Mutating a minibinder against the chemotaxis protein CheW

The target was CheW from a Methylobacteriaceae bacterium: MLFLLFRLGDDCYALDCARVVEILPLLAIKKMLQAPPGIAGMLNYHGSLVPIVDLSEVALGRPAEARLSTRIVLARHGEEGREPTLFGMIAENATETLRCEPADFEFREGASNAHPGPLLAGPHGPVQRMDISGLLPASVNAFLSGQPAVR

The starting design was a 66-residue minibinder: NIFEEKEIEGFKVVQAEETDDGRYRIVLENKDGDYLFFSAPKDVSKDEFKKAIRERYNEIIALAEQ

Backbone model:
């Protein structure tokens, strides 16, 4: 399987590329009044408004750094096979992939990573498999689930 | 087959997998860590694929320039 690698502070995460629709450079995002904390705003993607989550804001309480390696990762939200919605994630250092098997992620005793879940020894240290819904606050997940289905 | 070529239009194929609908999911990477994602039929021509790569990448670059 192919995984997109990205960073949240000092921690590295892996997102299944099967969930990824497109990876865009960091674009200007229109801020949205009354959105839940963690929603950076909306992006016009091929004529559809797509909500954008700032993963650093959600996980670290601060905005993602605007570097050349920062990307907007467009992905599907919701369970497989049924009217998924499209959303974006601002992710730092989203410029590398890793090919491995899901079974290569193992629970490791003594890991300094504060986030729950299995780890893999990656090219730049430990890598945690990302669970989109599990990483996001309930208010953000509810907001994303209320968006139009992807066509 | 064209999905086994080492490089197409400045990109390399990092994934080409058949999906349940009989199409291929294709992931491409260039030297700068940019990625393109396609769903294409098995019988897509080389010329059609090259054109799709150029058009998709140019579209992404144009978005970044706004």
């Amino acid at each position: 399987m192919l995984f997109l690698l990205f960073r949240l502070g000092d921690d590295c995460y892996a997102l299944d590329c099967a969930r990824v629709v497109e990876i865009l450079p960091l674009l200007a995002i229109k801020k949205m009044l009354q959105a839940p904390p963690g929603i950076a705003g909306m992006l016009n993607y091929h004529g559809s408004l797509v909500p954008i989550v700032d993963l650093s804001e959600v996980a670290l309480g601060r905005p993602a750094e605007a570097r050349l390696s920062t990307r907007i990762v467009l992905a599907r939200h919701g369970e497989e096979g049924r009217e998924p919605t499209l959303f974006g994630m601002i992710a730092e250092n989203a410029t590398e992939t890793l090919r491995c098997e899901p079974a290569d992620f193992e629970f490791r005793e003594g890991a300094s990573n504060a986030h729950p879940g299995p780890l893999l020894a990656g090219p730049h240290g430990p890598v945690q498999r990302m669970d989109i819904s599990g990483l996001l606050p309930a208010s953000v997940n509810a907001f994303l689930s209320g968006q139009p289905a992807v066509r | 087959n064209i999905f086994e070529e080492k490089e197409i239009e400045g990109f390399k194929v990092v994934q080409a997998e058949e999906t349940d609908d009989g199409r291929y999911r294709i992931v491409l990477e260039n030297k700068d860590g940019d990625y393109l994602f396609f769903s294409a039929p098995k019988d897509v021509s080389k010329d059609e694929f090259k054109k799709a790569i150029r058009e998709r990448y140019n579209e992404i670059i144009a978005l970044a320039e706004q």

The site lay mostly on the target's strands, taking in L2, the stretch from V20 to P25, R71, and T95 to R99. The binder met it with three strands and a helix. All structures and binding changes here were computed, not measured. Each step mutated the best design so far, called the reference. Mutations always refer to the binder.

The first step, Y35W, gave a far poorer predicted binder. The tyrosine, on the binder's third strand, had rested against target I23, T95, E96 and T97, hydrogen bonding to the backbone of T95 and T97. With tryptophan, the binder could not be placed reliably. Its double ring may have been too large for the space.

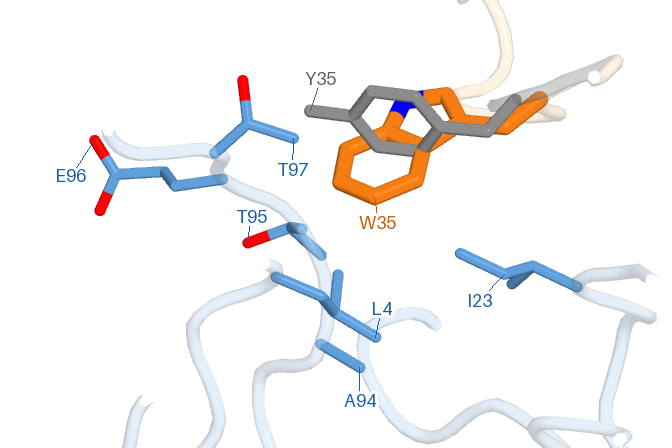
Y35W near target I23 and T95 to T97, with the old side chain gray, the new one orange and target residues blue. Throughout, dashed lines are the polar contacts of just the one model drawn; only those that persist from model to model count as bonds in the text.

F37R also made a much poorer predicted binder. Further along the same strand, phenylalanine had covered target V20, V21, E22 and I23. The arginine variant had no dependable binding mode, plausibly because burying a charge against this mostly nonpolar stretch was costly, even with a glutamate nearby.

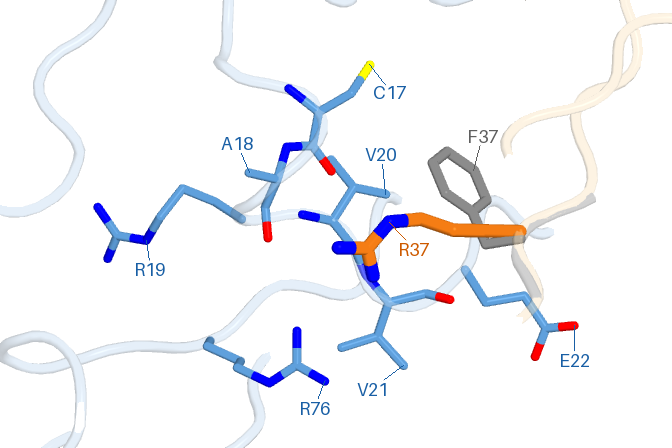
F37R laid onto the earlier design's pose, near target V20, V21 and E22.

Together, Q15F and F37M produced a far poorer predicted binder. On the first strand, F15 kept the glutamine's contact with target L2 and added M1 and R99. Binder M37 touched target C17, V20 and I23 but gave up V21 and E22. Although some contacts appeared elsewhere, binder V14 and R25 lost their hydrogen bonds to the target. Neither mutation could be blamed alone.

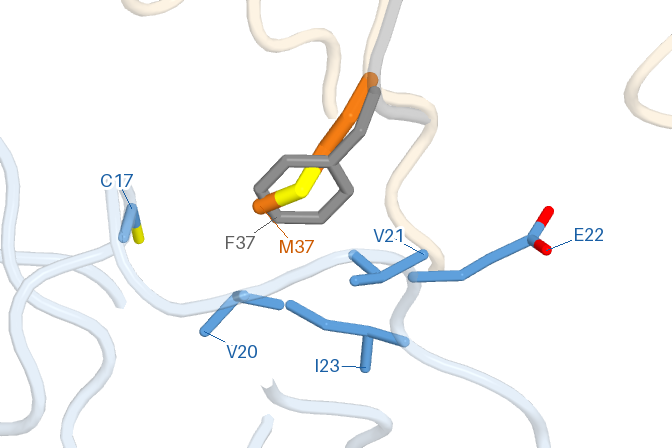
F37M beside target C17 and V20 to I23.

With E17M, the design was about as good a predicted binder as before. This first-strand glutamate had only grazed target R99, and methionine made no lasting contact, which suggests a position at the margin of the interface. The starting design remained the reference.

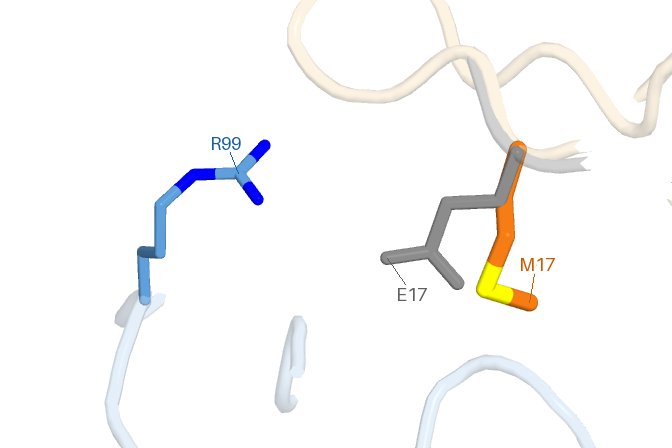
E17M shown with target R99.

The pair V27W and E29H yielded a much poorer predicted binder. On the second strand, V27 had leaned on target L2, while E29 just brushed target T97. No convincing complex emerged afterward. Tryptophan may have crowded a spot suited to valine, though the histidine could also have contributed.

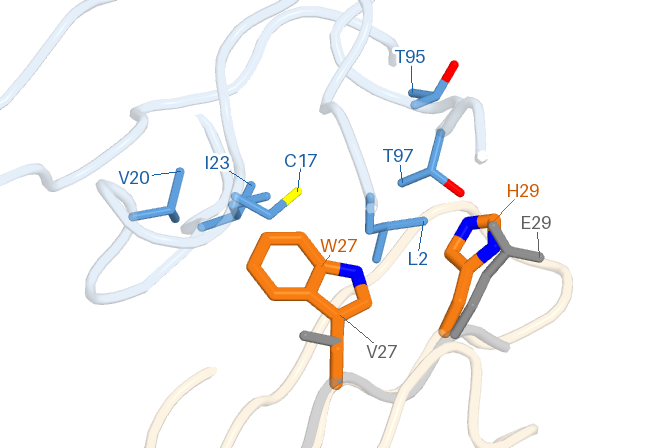
V27W and E29H with target L2, C17 and T97.

Combining D21G, R25L and I60D made a far poorer predicted binder. The binder's loop residue D21 had no regular partner, but R25, on the second strand, had hydrogen bonded to the backbone of target C17 and V20. In the helix, I60 had lain against target E22, L24 and P25. The variant's placement was uncertain. Leucine's side chain cannot make those hydrogen bonds, and aspartate might have been repelled by target E22.

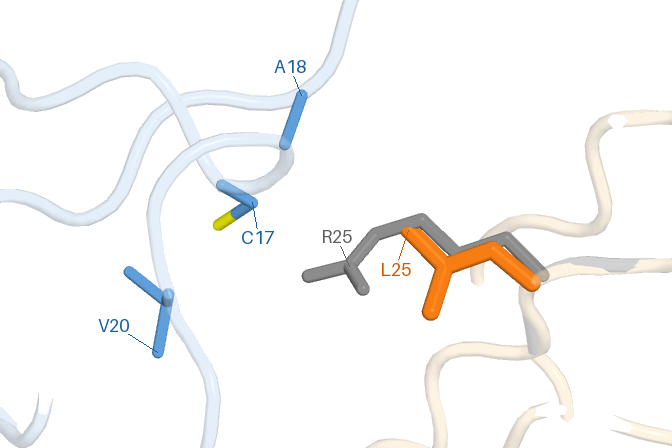
R25L laid onto the earlier design's pose, beside target C17, A18 and V20.

Y35I gave a better predicted binder and became the reference. Isoleucine kept the packing against target I23, T95, E96 and T97 without the tyrosine's hydrogen bonds. Binder E29 now hydrogen bonded to target T97 and binder V14 reached target L2, while binder R56 lost its salt bridge to target E22. Nonpolar fit seemed to matter more at position 35 than hydrogen bonding.

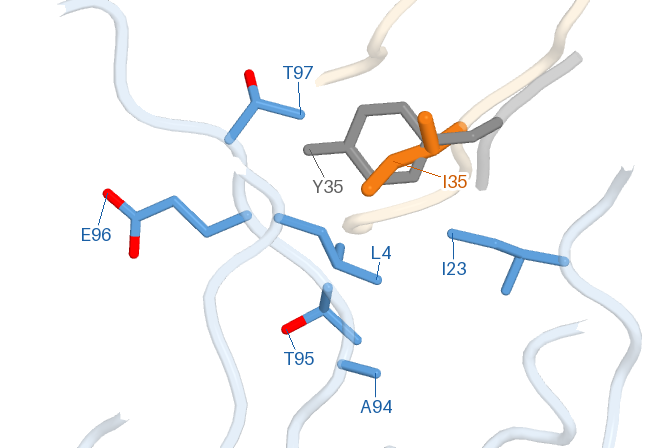
Y35I among target L4, I23 and T95 to T97.

R25Y, E29M and R56L together left a much poorer predicted binder. They removed the arginine that bonded to the backbone of target C17 and V20, the glutamate that bonded to target T97, and a helix arginine that only skimmed target E22. Losing those polar groups may have mattered, but there was no trustworthy complex to inspect.

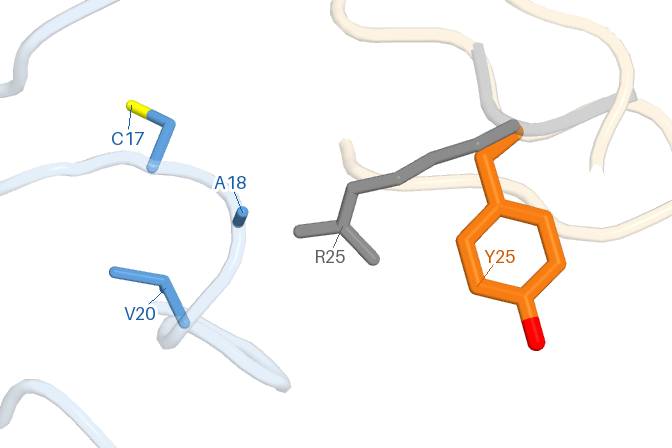
R25Y laid onto the earlier design's pose, near target C17, A18 and V20.

E29N with I60F made a better predicted binder, and both were carried forward. The shorter N29 kept a hydrogen bond to target T97, though not the one to its backbone. In the previous reference, I60 had made only glancing contact with target I23 and P25, whereas F60 settled against L24, P25 and R71. The broad ring plausibly covered this surface better, but the step did not separate the two mutations.

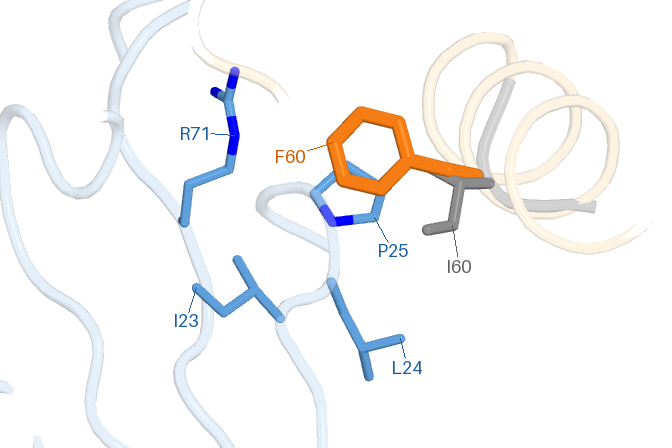
I60F facing target I23, L24, P25 and R71.

Adding G33Y and L63I resulted in a far poorer predicted binder. G33, on the third strand, had sat just within reach of target R71, A94 and T95, and the helix residue L63 had rested on target P25. The variant found no reliable position. A ring replacing glycine might have been hard to accommodate, and isoleucine generally suits a helix less well than leucine.

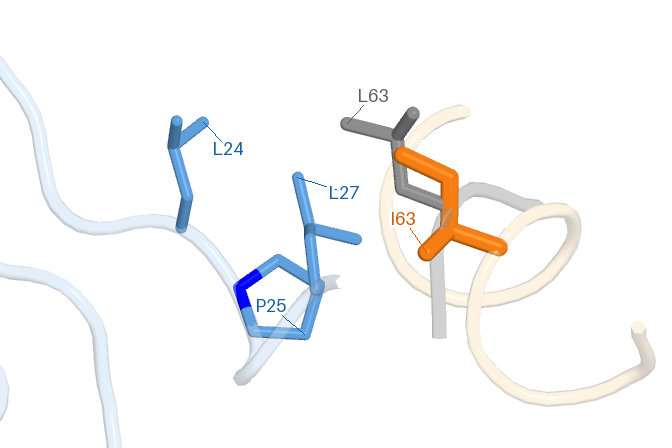
L63I laid onto the earlier design's pose, near target L24, P25 and L27.

The design with F37I and L63A was a poorer predicted binder. Binder F37 had spanned target C17, V20, V21 and I23, of which isoleucine reached only V20. Alanine at 63 still touched target P25. This points tentatively to lost coverage at position 37, although both side chains shrank at once.

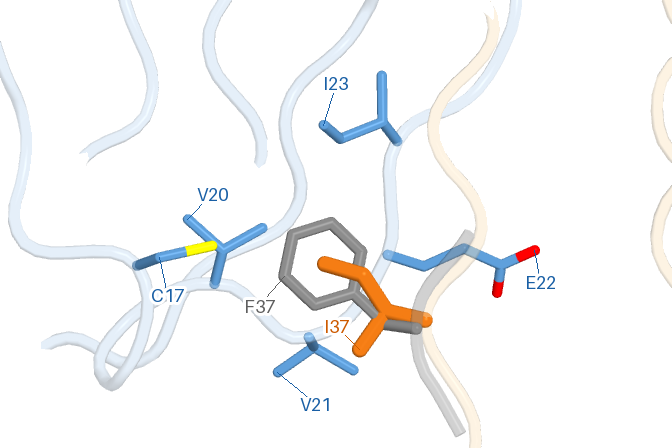
F37I alongside target C17 and V20 to I23.

I35F, F60Y and L63Q gave a comparable predicted binder and were not kept. F35 retained the isoleucine's partners and added target L4. Y60 stayed on target L24 and P25 and hydrogen bonded to R71, while Q63 loosened its contact with target P25. Binder N29 also lost its bond to target T97. The mutations may each have been tolerated, or gains may have offset losses.

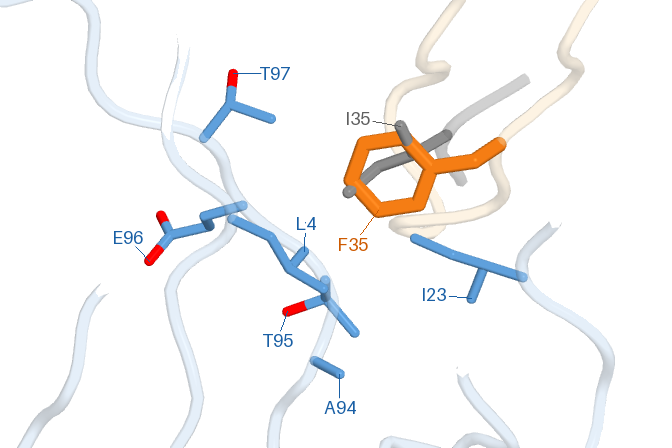
I35F with target L4, I23 and T95 to T97.

On its own, G33S made a much poorer predicted binder. Serine pressed against target T95, which glycine had scarcely reached, but hydrogen bonds from binder R25 to target V20 and from binder N29 to target T97 disappeared. Even a small side chain may have disturbed how the strands sat on the target.

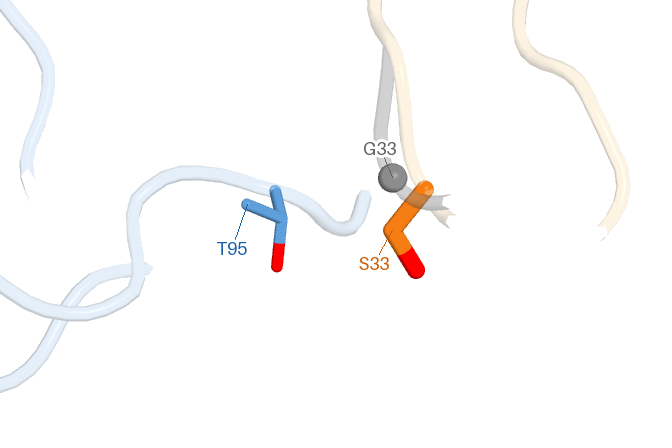
G33S next to target T95.

G33P likewise produced a far poorer predicted binder. Proline only grazed target R71, and the binder shifted. The same hydrogen bonds were lost as with serine, while binder D21 gained a salt bridge to target R76 and binder F37 a backbone hydrogen bond to target I23. Position 33 may need a backbone shape that glycine adopts most easily.

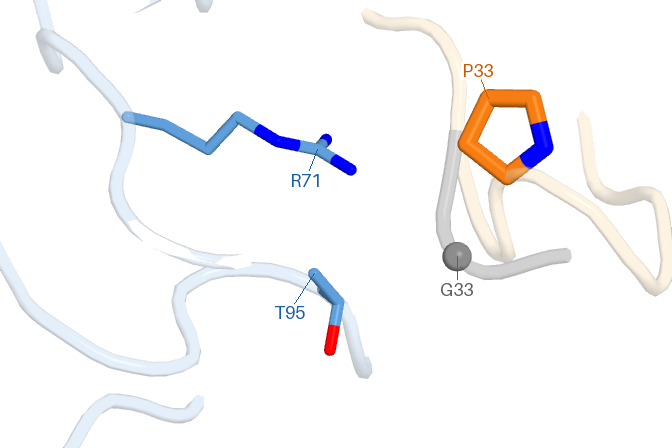
G33P near target R71 and T95.

V27Y turned the reference into a much poorer predicted binder. Tyrosine kept the valine's contact with target L2 and added C17, and binder Q15 gained a hydrogen bond to target R99. These contacts did not explain the drop, though crowding would fit both this result and the earlier tryptophan variant.

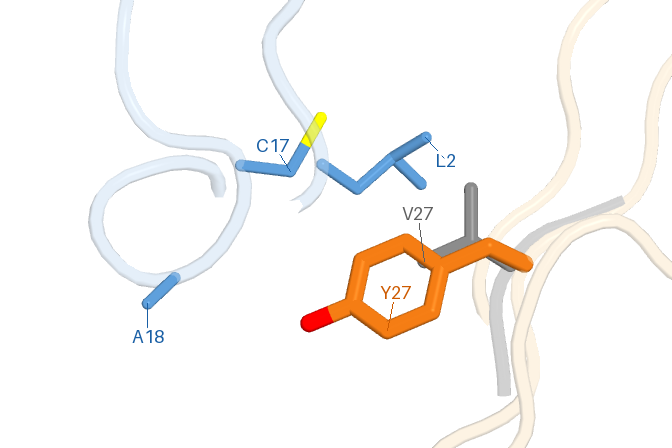
V27Y beside target L2, C17 and A18.

With N29H, G33D and I35N, the design was a far poorer predicted binder. The mutations replaced the asparagine bonded to target T97 and the glycine near target R71, and put a polar amide where isoleucine had met target I23. No credible complex was predicted. Given the single mutations at 33, losing glycine may have been enough.

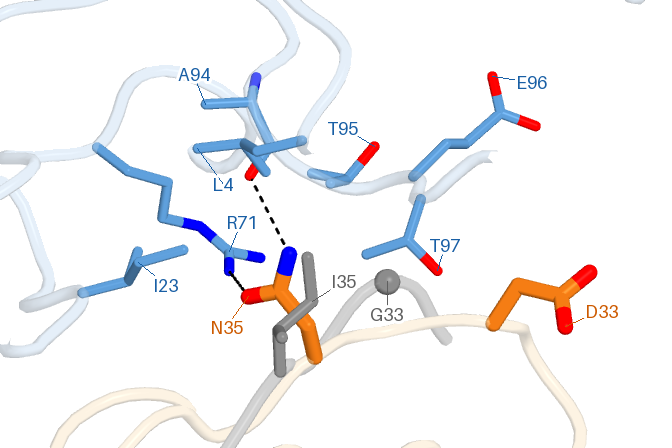
I35N and G33D with target I23, R71 and T95 to T97.

V14I plus I35V also gave a much poorer predicted binder. On the first strand, V14 had touched target L2 and made a backbone hydrogen bond to R99, while I35 had covered target I23 and T95 to T97. Conservative as both changes were, the binding mode became uncertain. Valine may have been too short at 35, or isoleucine awkward at 14.

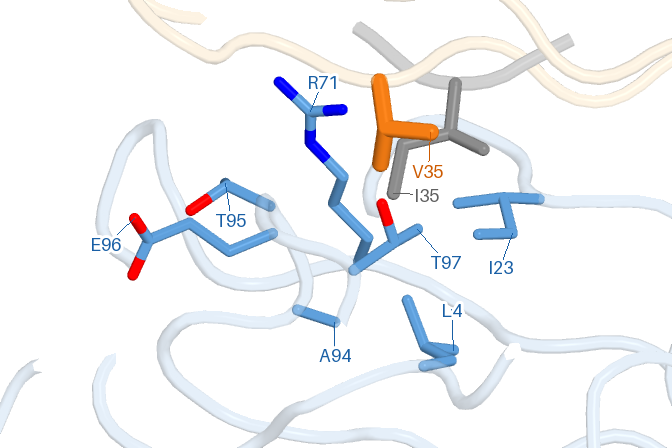
I35V near target L4, I23 and T95 to T97.

V14L, Q15E and E65N produced a better predicted binder, which became the reference. L14 kept the valine's interactions and extended to target T97. E15 still lay against target L2 and formed a salt bridge with R99. Helix position 65 made no persistent contact before or after. The added packing and charge pairing were plausible sources of the gain, which came even though binder R25 lost its hydrogen bonds to the target backbone.

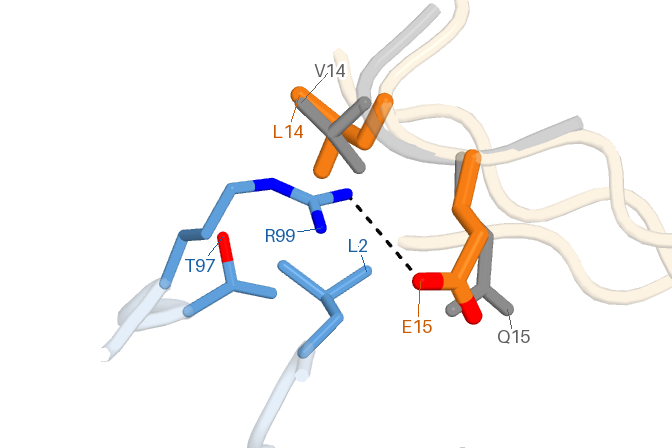
V14L and Q15E facing target L2, T97 and R99.

F60V made a poorer predicted binder and was not kept. Phenylalanine had covered target I23, L24, P25 and R71, whereas valine merely brushed I23 and P25. Binder D34 also lost its salt bridge to target R71. This single mutation supported the idea that position 60 needed a large side chain to reach from the helix to the target.

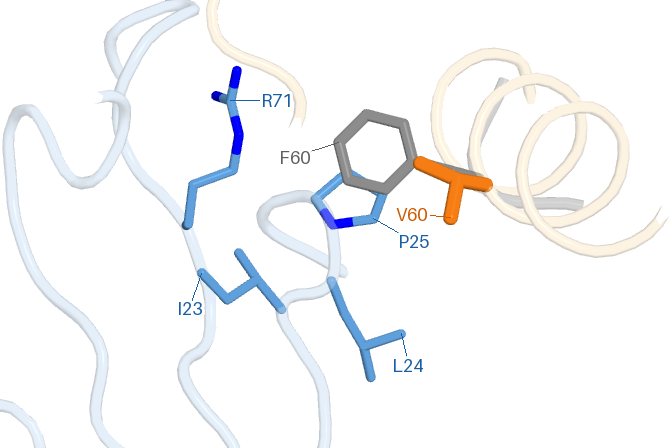
F60V opposite target I23, L24, P25 and R71.

The best design carried V14L, Q15E, E29N, Y35I, I60F and E65N. It was a far better predicted binder than the start, with a confidently modelled interface.

Its sequence was: NIFEEKEIEGFKVLEAEETDDGRYRIVLNNKDGDILFFSAPKDVSKDEFKKAIRERYNEFIALANQ

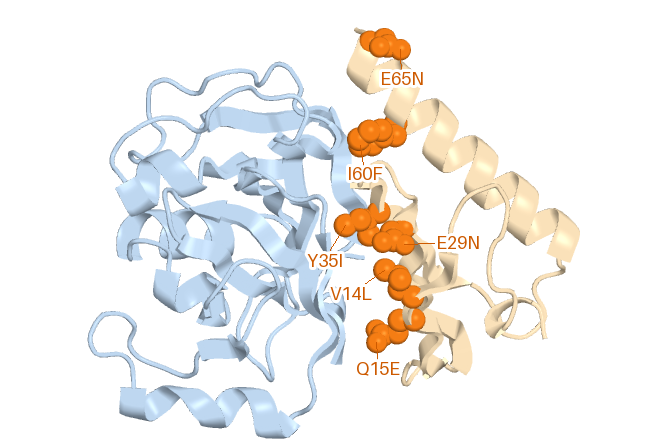
The whole final complex, with the target pale blue, the binder pale orange and side chains that differ from the start as orange spheres.

The predictions favored a binder with well-fitted nonpolar side chains around target I23. Binder I35 lay between that residue and target T95 and E96, F37 covered target C17, V20 and V21, and F60 reached target L24, P25 and R71. Phenylalanine at 35 and tyrosine at 60 appeared acceptable, though they were only tried together. To either side, binder L14 and V27 met target L2, and binder L63 and A64 met target P25. Acidic side chains paired with the target's arginines, binder E15 with R99 and binder D34 with R71.

The predictions also favored keeping glycine at binder position 33 and avoiding tryptophan at 35, arginine at 37, a large aromatic at 27 and a side chain as small as valine at 60. Extra contacts alone were a poor guide, and the size and shape of each side chain seemed to count for more.